Substitutions in a nanobody against a fructose-like EIIA component

The target is the PTS system fructose-like EIIA component of Escherichia coli.

Target sequence: MAALTASCIDLNIQGNGAYSVLKQLATIALQNGFITDSHQFLQTLLLREKMHSTGFGSGVAVPHGKSACVKQPFVLFARKAQAIDWKASDGEDVNCWICLGVPQSGEEDQVKIIGTLCRKIIHKEFIHQLQQGDTDQVLALLNQTLSS

Starting nanobody sequence: QLQLVESGGGLVQPGGSLRLSCEASGFTFSIFWAYWYRQAPGKQRELVAFIKNNGSTNYADSVKGRFTISRDNAKNTVYLQMNSLRPEDTAIYYCVTSFDILDVKFEYWGKGTPVTVSS

A model of the two together, with the target as the first chain:
């Protein structure tokens, strides 16, 4: 998995619902060259949410999907000023999204990356940095997390 | 970093009461289920009670009606009120937190607090 760059981060996405947020994440993935088909990836993300919400809690969700349209494993980050309902397990609205995409053969990478993220998200300090950091701070945090 | 610290254990007479506390520091605590386990010398570790992140509770049959688990998310603390204590309640009591989200399971154990019920 390549390191995140500033183009993988959007601290001011818009929209009032899950579809709008997921569509913007797929657009960012397409613009970065990570996927070949933004509509296909969006459908993958929507289907994954429908199975069971990826709303981790404490304002964070981890939308993710395995798709043939994904060239290599990637991570994006988005933040929104106003939180929206994501059916998170703790009942809190979500305003931060860590989005993960993997190739069709990438199940092991998906499990490893999600496990790594979950082990960090349990720390309130990590959540605070995602909520409050600027682009450079969030970028450094995520690259440090995912490089280990 | 992450810490679970139990307190409130000690020596008590049969029929007495104790209140155990478990303070969680560094955790994003509201997302976790919390548990009390106990282990008596020479015995297997057993679940005593748990409380979900939504506040619902469950108890081992051996403690129903005598023990009450509760949580205060603002204080990052879980409690076990133990009433009508018996000698067989003598054990080291462990605070445990866990979650199972996105097919990832996390489990973290405190060091334990000893409880002795003896005349």
């Amino acid at each position: 998995m390549a390191a995140l760059t500033a183009s993988c981060i959007d601290l001011n996405i818009q929209g009032n619902g899950a579809y709008s947020v997921l569509k913007q994440l797929a657009t960012i993935a397409l613009q970065n060259g990570f996927i070949t088909d933004s509509h296909q990836f969006l459908q993958t993300l929507l289907l994954r949410e429908k199975m069971h919400s990826t709303g981790f809690g404490s304002g964070v969700a981890v939308p993710h999907g395995k798709s043939a349209c994904v060239k290599q494993p990637f991570v994006l980050f988005a933040r929104k000023a106003q939180a929206i309902d994501w059916k998170a397990s703790d009942g809190e609205d979500v305003n931060c999204w860590i989005c993960l995409g993997v190739p069709q053969s990438g199940e092991e990478d998906q499990v490893k990356i999600i496990g790594t993220l979950c082990r960090k998200i349990i720390h309130k300090e990590f959540i605070h940095q995602l909520q409050q950091g600027d682009t450079d701070q969030v970028l450094a945090l995520l690259n440090q997390t995912l490089s280990s | 970093q992450l810490q679970l610290v139990e307190s409130g254990g000690g020596l008590v007479q049969p029929g007495g009461s104790l209140r155990l506390s478990c303070e969680a520091s560094g955790f994003t605590f509201s997302i976790f289920w919390a548990y009390w386990y106990r282990q008596a010398p020479g015995k297997q570790r057993e679940l005593v009670a748990f409380i979900k992140n939504n506040g619902s509770t469950n108890y081992a049959d051996s403690v129903k009606g005598r023990f009450t688990i509760s949580r205060d998310n603002a204080k990052n603390t879980v409690y076990l009120q133990m009433n009508s204590l018996r000698p067989e309640d003598t054990a080291i009591y462990y605070c445990v937190t866990s979650f199972d989200i996105l097919d990832v399971k996390f489990e973290y154990w405190g060091k334990g607090t000893p409880v002795t019920v003896s005349s």

Every structure and every effect on binding described here is predicted by computation, and none has been measured.

The first variant changes Leu102 to Tyr in the nanobody's CDR3 loop, where leucine rests against the target's Thr54, Val62 and Ile114. Predicted binding is essentially unchanged, so the starting design remains the parent sequence, the best so far and the basis for the next substitution. Tyrosine keeps those contacts, reaches target His64 and Cys118, and hydrogen-bonds to the Thr54 backbone. Packing lost elsewhere in CDR3 may offset these gains.

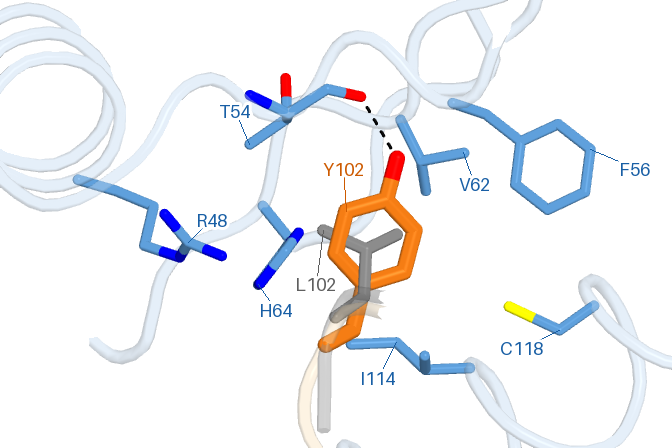
Leu102 to Tyr, with the old side chain gray, the new one orange, and target residues including Thr54, Val62 and His64 blue. In every panel, a dashed line is a polar contact in that particular model; some don't hold up in repeat predictions, and the text doesn't count them.

Changing Leu102 to Ile alters the same contacts with target Thr54, Val62 and Ile114. This variant ranks worse, and its placement on the target is uncertain. Since the larger tyrosine is tolerated, the difficulty may be isoleucine's branching next to the backbone.

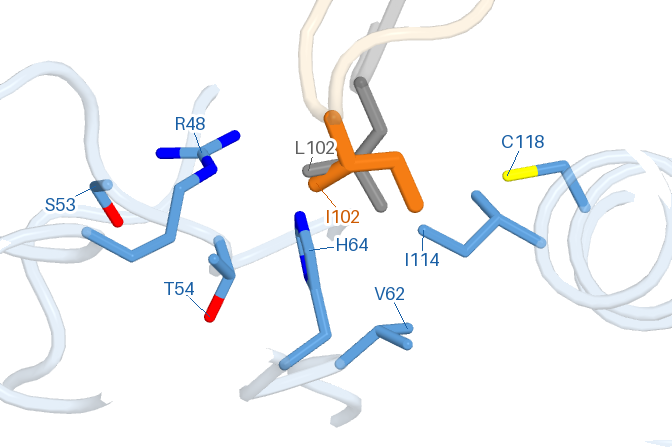
Leu102 to Ile, with target Thr54, Val62 and Ile114.

In CDR1, Ile31 to His replaces a side chain that touches the target's Phe56, Gly57 and Asp90. The predicted effect is negative. No reliable complex emerges, perhaps because a polar imidazole suits the Phe56 ring less well than a hydrocarbon does.

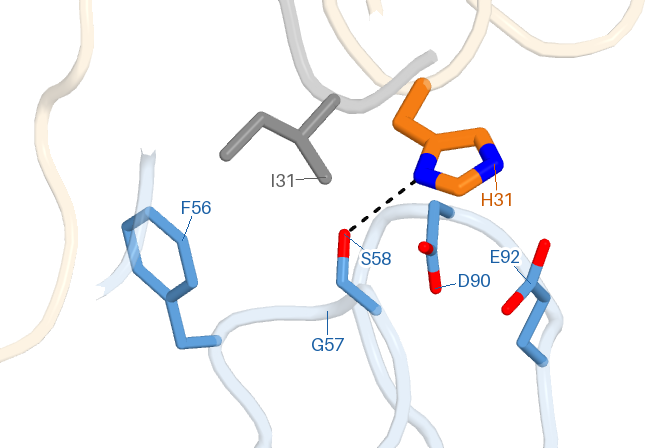
Ile31 to His, with target Phe56, Gly57 and Asp90.

Phe106 to Tyr adds a hydroxyl to a CDR3 ring that lies against target Ile122. Predicted binding is greatly improved, and the variant becomes the parent sequence. The nanobody shifts, setting Tyr106 against the target's helical Cys118 and Arg119, while binder Phe27 meets target Ile122 and binder Phe32 meets target Phe56. The more polar ring may suit the neighborhood of Arg119, although the benefit could come from the whole rearrangement.

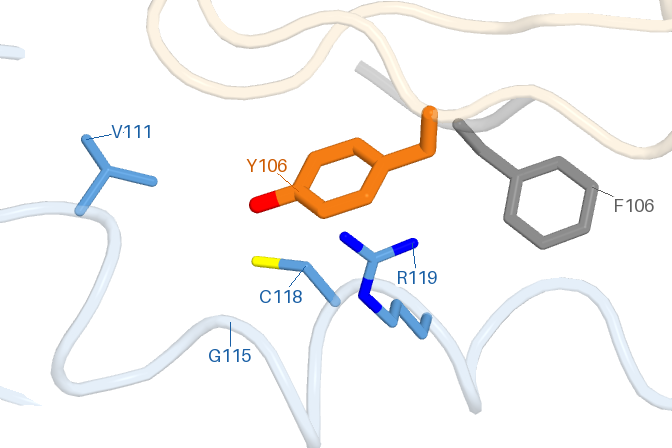
Phe106 to Tyr, with the old binder overlaid on the new pose beside target Cys118 and Arg119.

Ile101 to Asn puts an amide where CDR3 now contacts target Phe56, His64 and Cys118. The variant ranks far worse and has no well-defined binding position. This largely nonpolar patch probably cannot repay the cost of stripping water from asparagine.

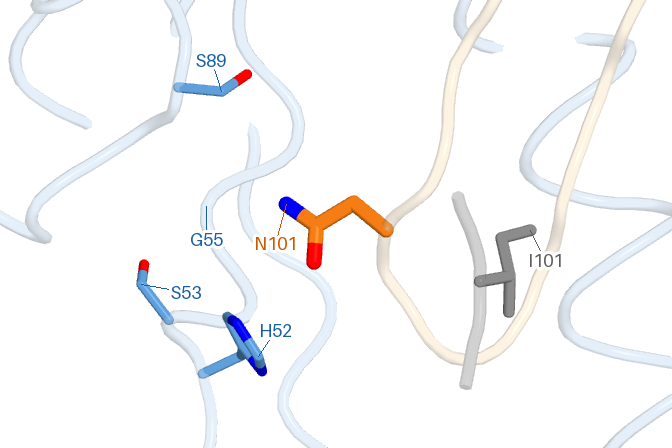
Ile101 to Asn, with the old binder overlaid on the new pose near target His52, Ser53, Gly55 and Ser89.

Phe99 to Tyr modifies a CDR3 ring touching the target's Phe56 and Ile122. The substitution is predicted to be helpful and is carried forward. Both contacts survive, and a hydrogen bond forms to the backbone of target Cys118, suggesting that the hydroxyl adds an anchor at no cost to packing.

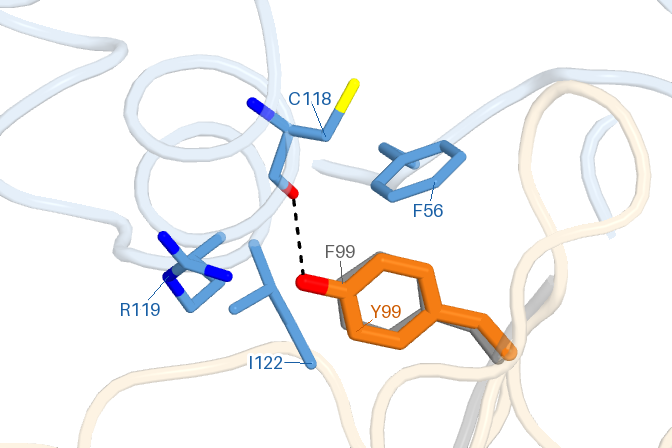
Phe99 to Tyr, with target Phe56, Cys118 and Ile122.

Asp103 to Glu lengthens the CDR3 acid that forms a salt bridge with target Lys66. The variant ranks about level with the parent sequence and is not adopted. Glutamate makes the same bridge, so the flexible lysine apparently accommodates either length.

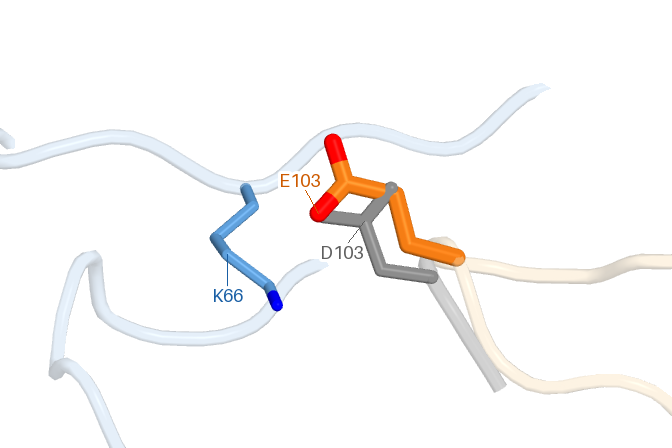
Asp103 to Glu, with target Lys66.

Phe32 to Tyr changes a CDR1 residue lying against target Phe56 and Ile122. The predicted effect is neutral, and phenylalanine stays. Tyrosine holds both contacts, while neighboring binder Ile31 loses some packing. The hydroxyl finds no hydrogen-bond partner on the target, which may explain why it adds nothing.

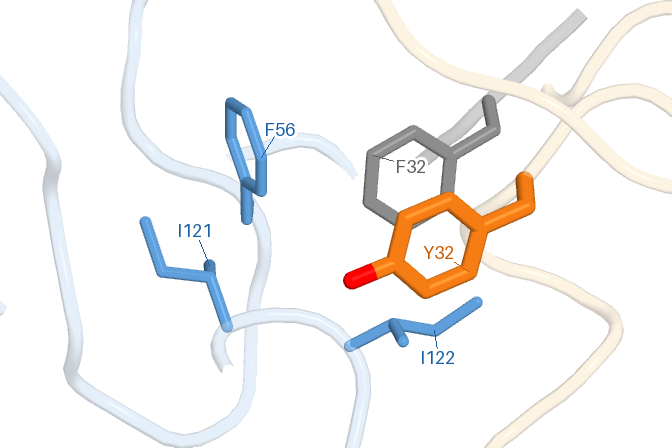
Phe32 to Tyr, with target Phe56, Ile121 and Ile122.

In CDR2, Asn53 to Thr replaces a residue hydrogen-bonded to target Ser89. Predicted binding is reduced. Threonine only grazes the serine, probably because its polar group has a shorter reach. A new hydrogen bond from binder Gln1 to target Glu125 evidently does not compensate.

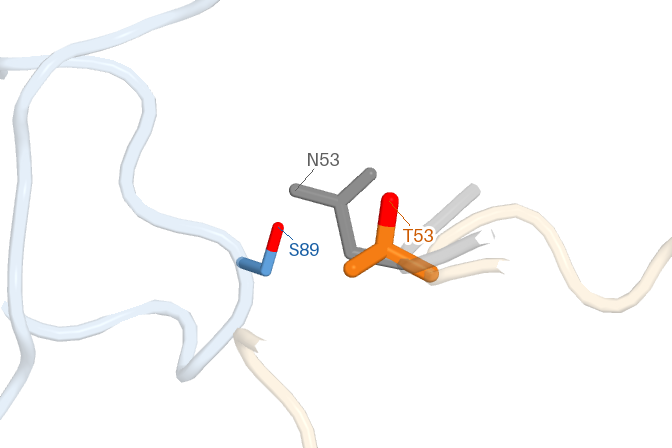
Asn53 to Thr, with target Ser89.

Tyr99 to Leu places an aliphatic side chain where tyrosine touches target Phe56 and Ile122 and bonds to the Cys118 backbone. The predicted effect is strongly negative, with no dependable docking arrangement. Hydrophobicity alone seems insufficient without the reach and flat face of a ring.

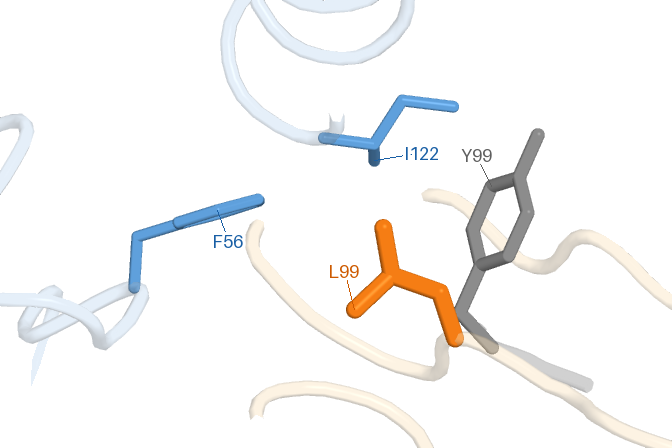
Tyr99 to Leu, with the old binder overlaid on the new pose beside target Phe56 and Ile122.

Thr28 to Ile alters a CDR1 residue that, in the parent sequence, touches target Gly57 and Asp90. This variant ranks better and is kept. Isoleucine spans the target's Phe56 to Ser58 loop and its helical Ile122, Lys124 and Ile127, and makes a backbone-to-backbone hydrogen bond with Ile122. Nearby, binder Ser30 gains a hydrogen bond to the target's Phe56 backbone. The larger nonpolar side chain probably fills the space between loop and helices more completely.

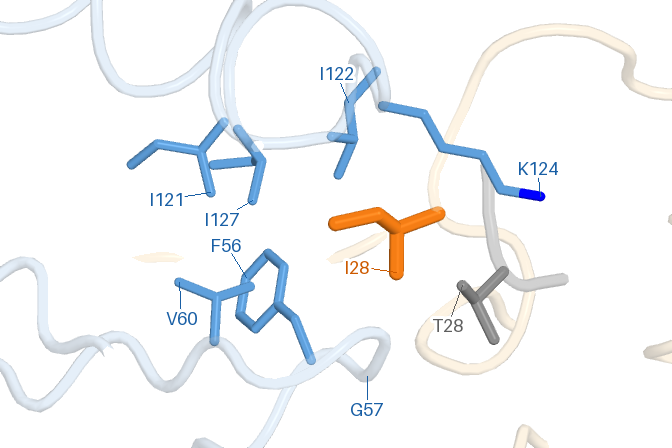
Thr28 to Ile, with target Phe56, Gly57, Ile122, Lys124 and Ile127.

Ala34 to Leu enlarges a CDR1 residue with no consistent target contact. The substitution is predicted to be harmless but is not retained. Leucine also makes no lasting contact, which likely explains the lack of effect.

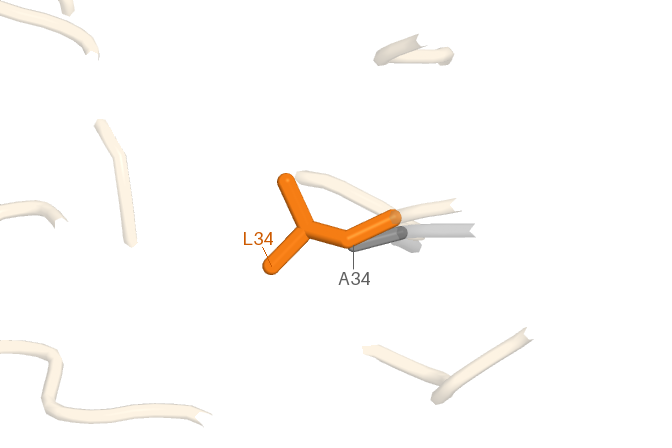
Ala34 to Leu, with no target residue near enough to be drawn.

Phe32 to Leu replaces a CDR1 ring whose only target partner is now Ile122. The predicted effect is positive, and Leu32 joins the parent sequence. Leucine touches the same residue, so the contacts do not explain the gain.

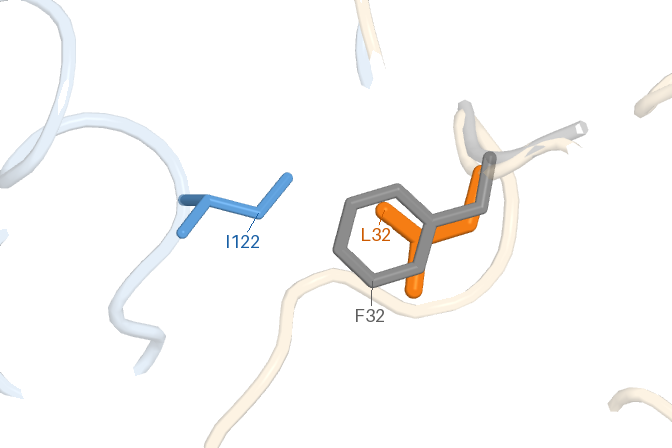
Phe32 to Leu, with target Ile122.

Tyr106 to Arg introduces a charge where CDR3 leans on target Cys118 and Arg119. Predicted binding is sharply reduced, and the nanobody cannot be placed with confidence. Loss of the ring and repulsion from Arg119 are both plausible causes.

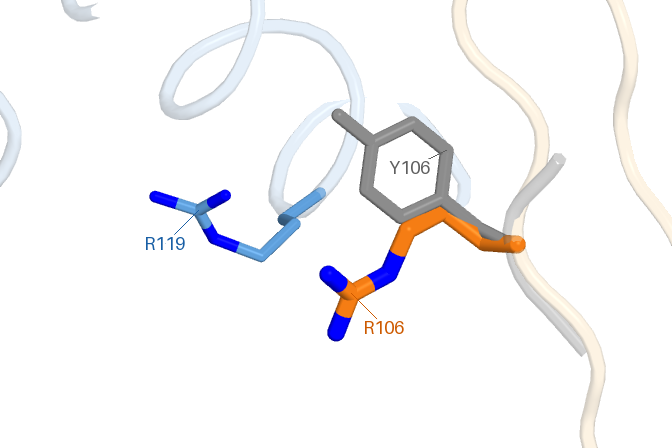
Tyr106 to Arg, with the old binder overlaid on the new pose beside target Arg119.

Tyr99 to Phe restores the starting residue where tyrosine contacts target Phe56 and Ile122 and now hydrogen-bonds to the backbone at Cys118 and Arg119. The variant ranks slightly worse. The ring's packing persists, but the hydrogen bonds disappear and binder Tyr108 loses touch with target Ile122. The ring therefore appears to do most of the work, with the hydroxyl adding a smaller share.

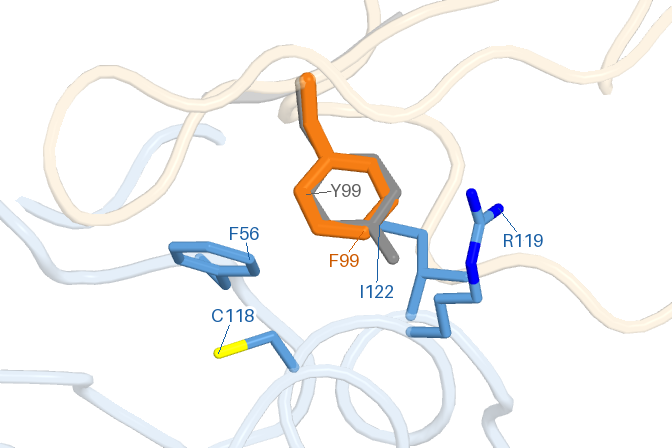
Tyr99 to Phe, with target Phe56, Cys118, Arg119 and Ile122.

Ser30 to Arg lengthens a CDR1 residue that bonds to the target's Phe56 backbone and touches Ser89 and Asp90. The substitution is predicted to be harmful. Arginine forms salt bridges with target Asp90 and Glu92, but the Phe56 bond is lost, as are hydrogen bonds from binder Asn53 and Leu102 to target Ser89 and His64, respectively. The new charge pairs seem to be worth less than the bonds they displace.

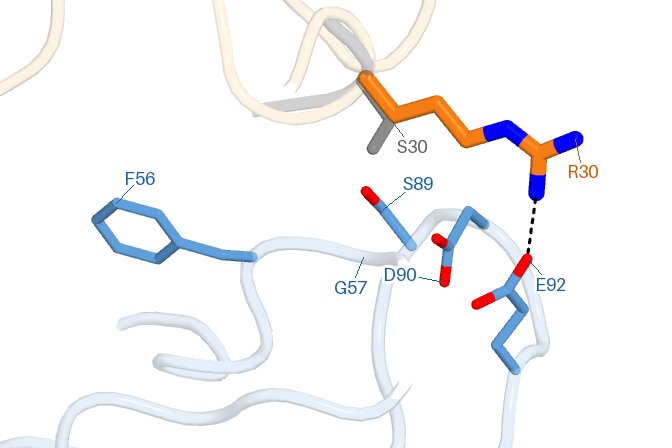
Ser30 to Arg, with target Phe56, Asp90 and Glu92.

Ser30 to Tyr puts a ring at the same site beside target Phe56, Ser89 and Asp90. This variant ranks worse than the parent sequence. Tyrosine still touches Ser89 and Asp90 but, like arginine, gives up the bond to Phe56, which suggests that this bond needs a short side chain.

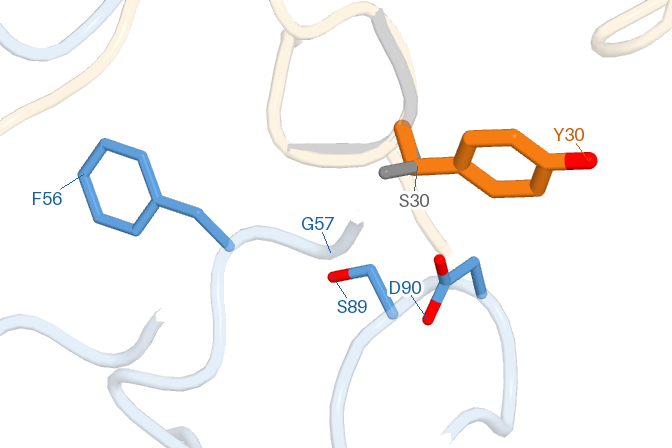
Ser30 to Tyr, with target Phe56, Ser89 and Asp90.

Asp100 to Thr removes a charge from a CDR3 position with no persistent target partner. Predicted binding is about the same, and aspartate stays. Threonine has no steady partner either, so the charge probably matters little to the interface.

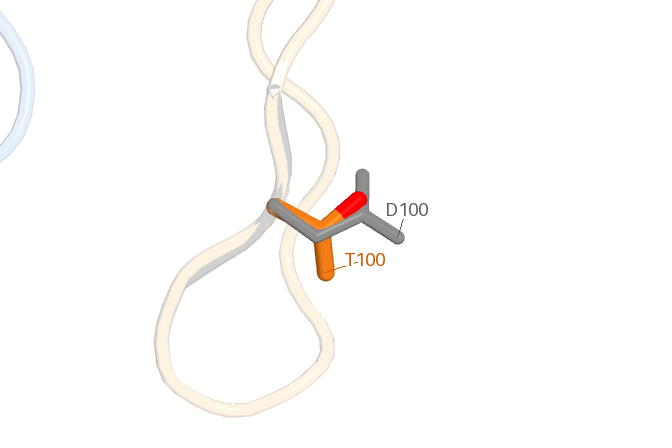
Asp100 to Thr, with no target residue near enough to be drawn.

Tyr99 to Ile sets a branched side chain where the ring meets target Phe56 and Ile122 and bonds to the Cys118 and Arg119 backbone. The variant ranks far worse and yields no convincing complex. As with leucine, the missing aromatic ring is the likely reason.

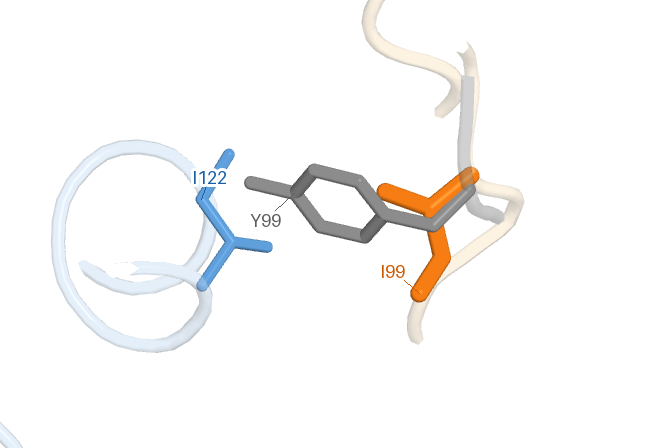
Tyr99 to Ile, with the old binder overlaid on the new pose beside target Ile122.

The best design overall combines Thr28 to Ile, Phe32 to Leu, Phe99 to Tyr and Phe106 to Tyr. It ranks far better than the starting nanobody, and its interface is predicted with confidence.

Final nanobody sequence: QLQLVESGGGLVQPGGSLRLSCEASGFIFSILWAYWYRQAPGKQRELVAFIKNNGSTNYADSVKGRFTISRDNAKNTVYLQMNSLRPEDTAIYYCVTSYDILDVKYEYWGKGTPVTVSS

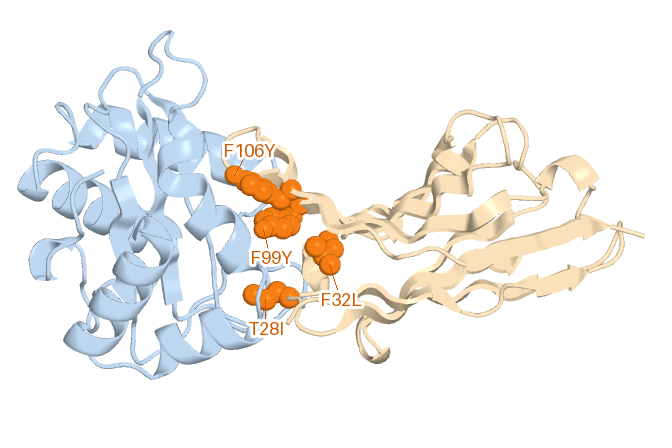
The final complex, with the target pale blue, the binder pale orange, and side chains that differ from the start as orange spheres.

The predictions favor a binder that covers the target's Phe56 and Ile122 with nonpolar side chains from both CDR1 and CDR3. In CDR1 that means isoleucine at 28 and 31 and leucine at 32. In CDR3 it means isoleucine at 101 and an aromatic ring at 99, preferably tyrosine, which also bonds to the target's helical backbone. Tyrosine is favored at binder position 106, against target Cys118 and Arg119, while position 102 accepts leucine or tyrosine.

Around this core, the predictions favor keeping the hydrogen bonds of binder Ser30 and Asn53, and either acid at 103 can pair with target Lys66. The substitutions tried at binder positions 34 and 100 make little difference. The choices to avoid are bulky residues at 30, histidine at 31, threonine at 53, aliphatic residues at 99, asparagine at 101, isoleucine at 102 and arginine at 106.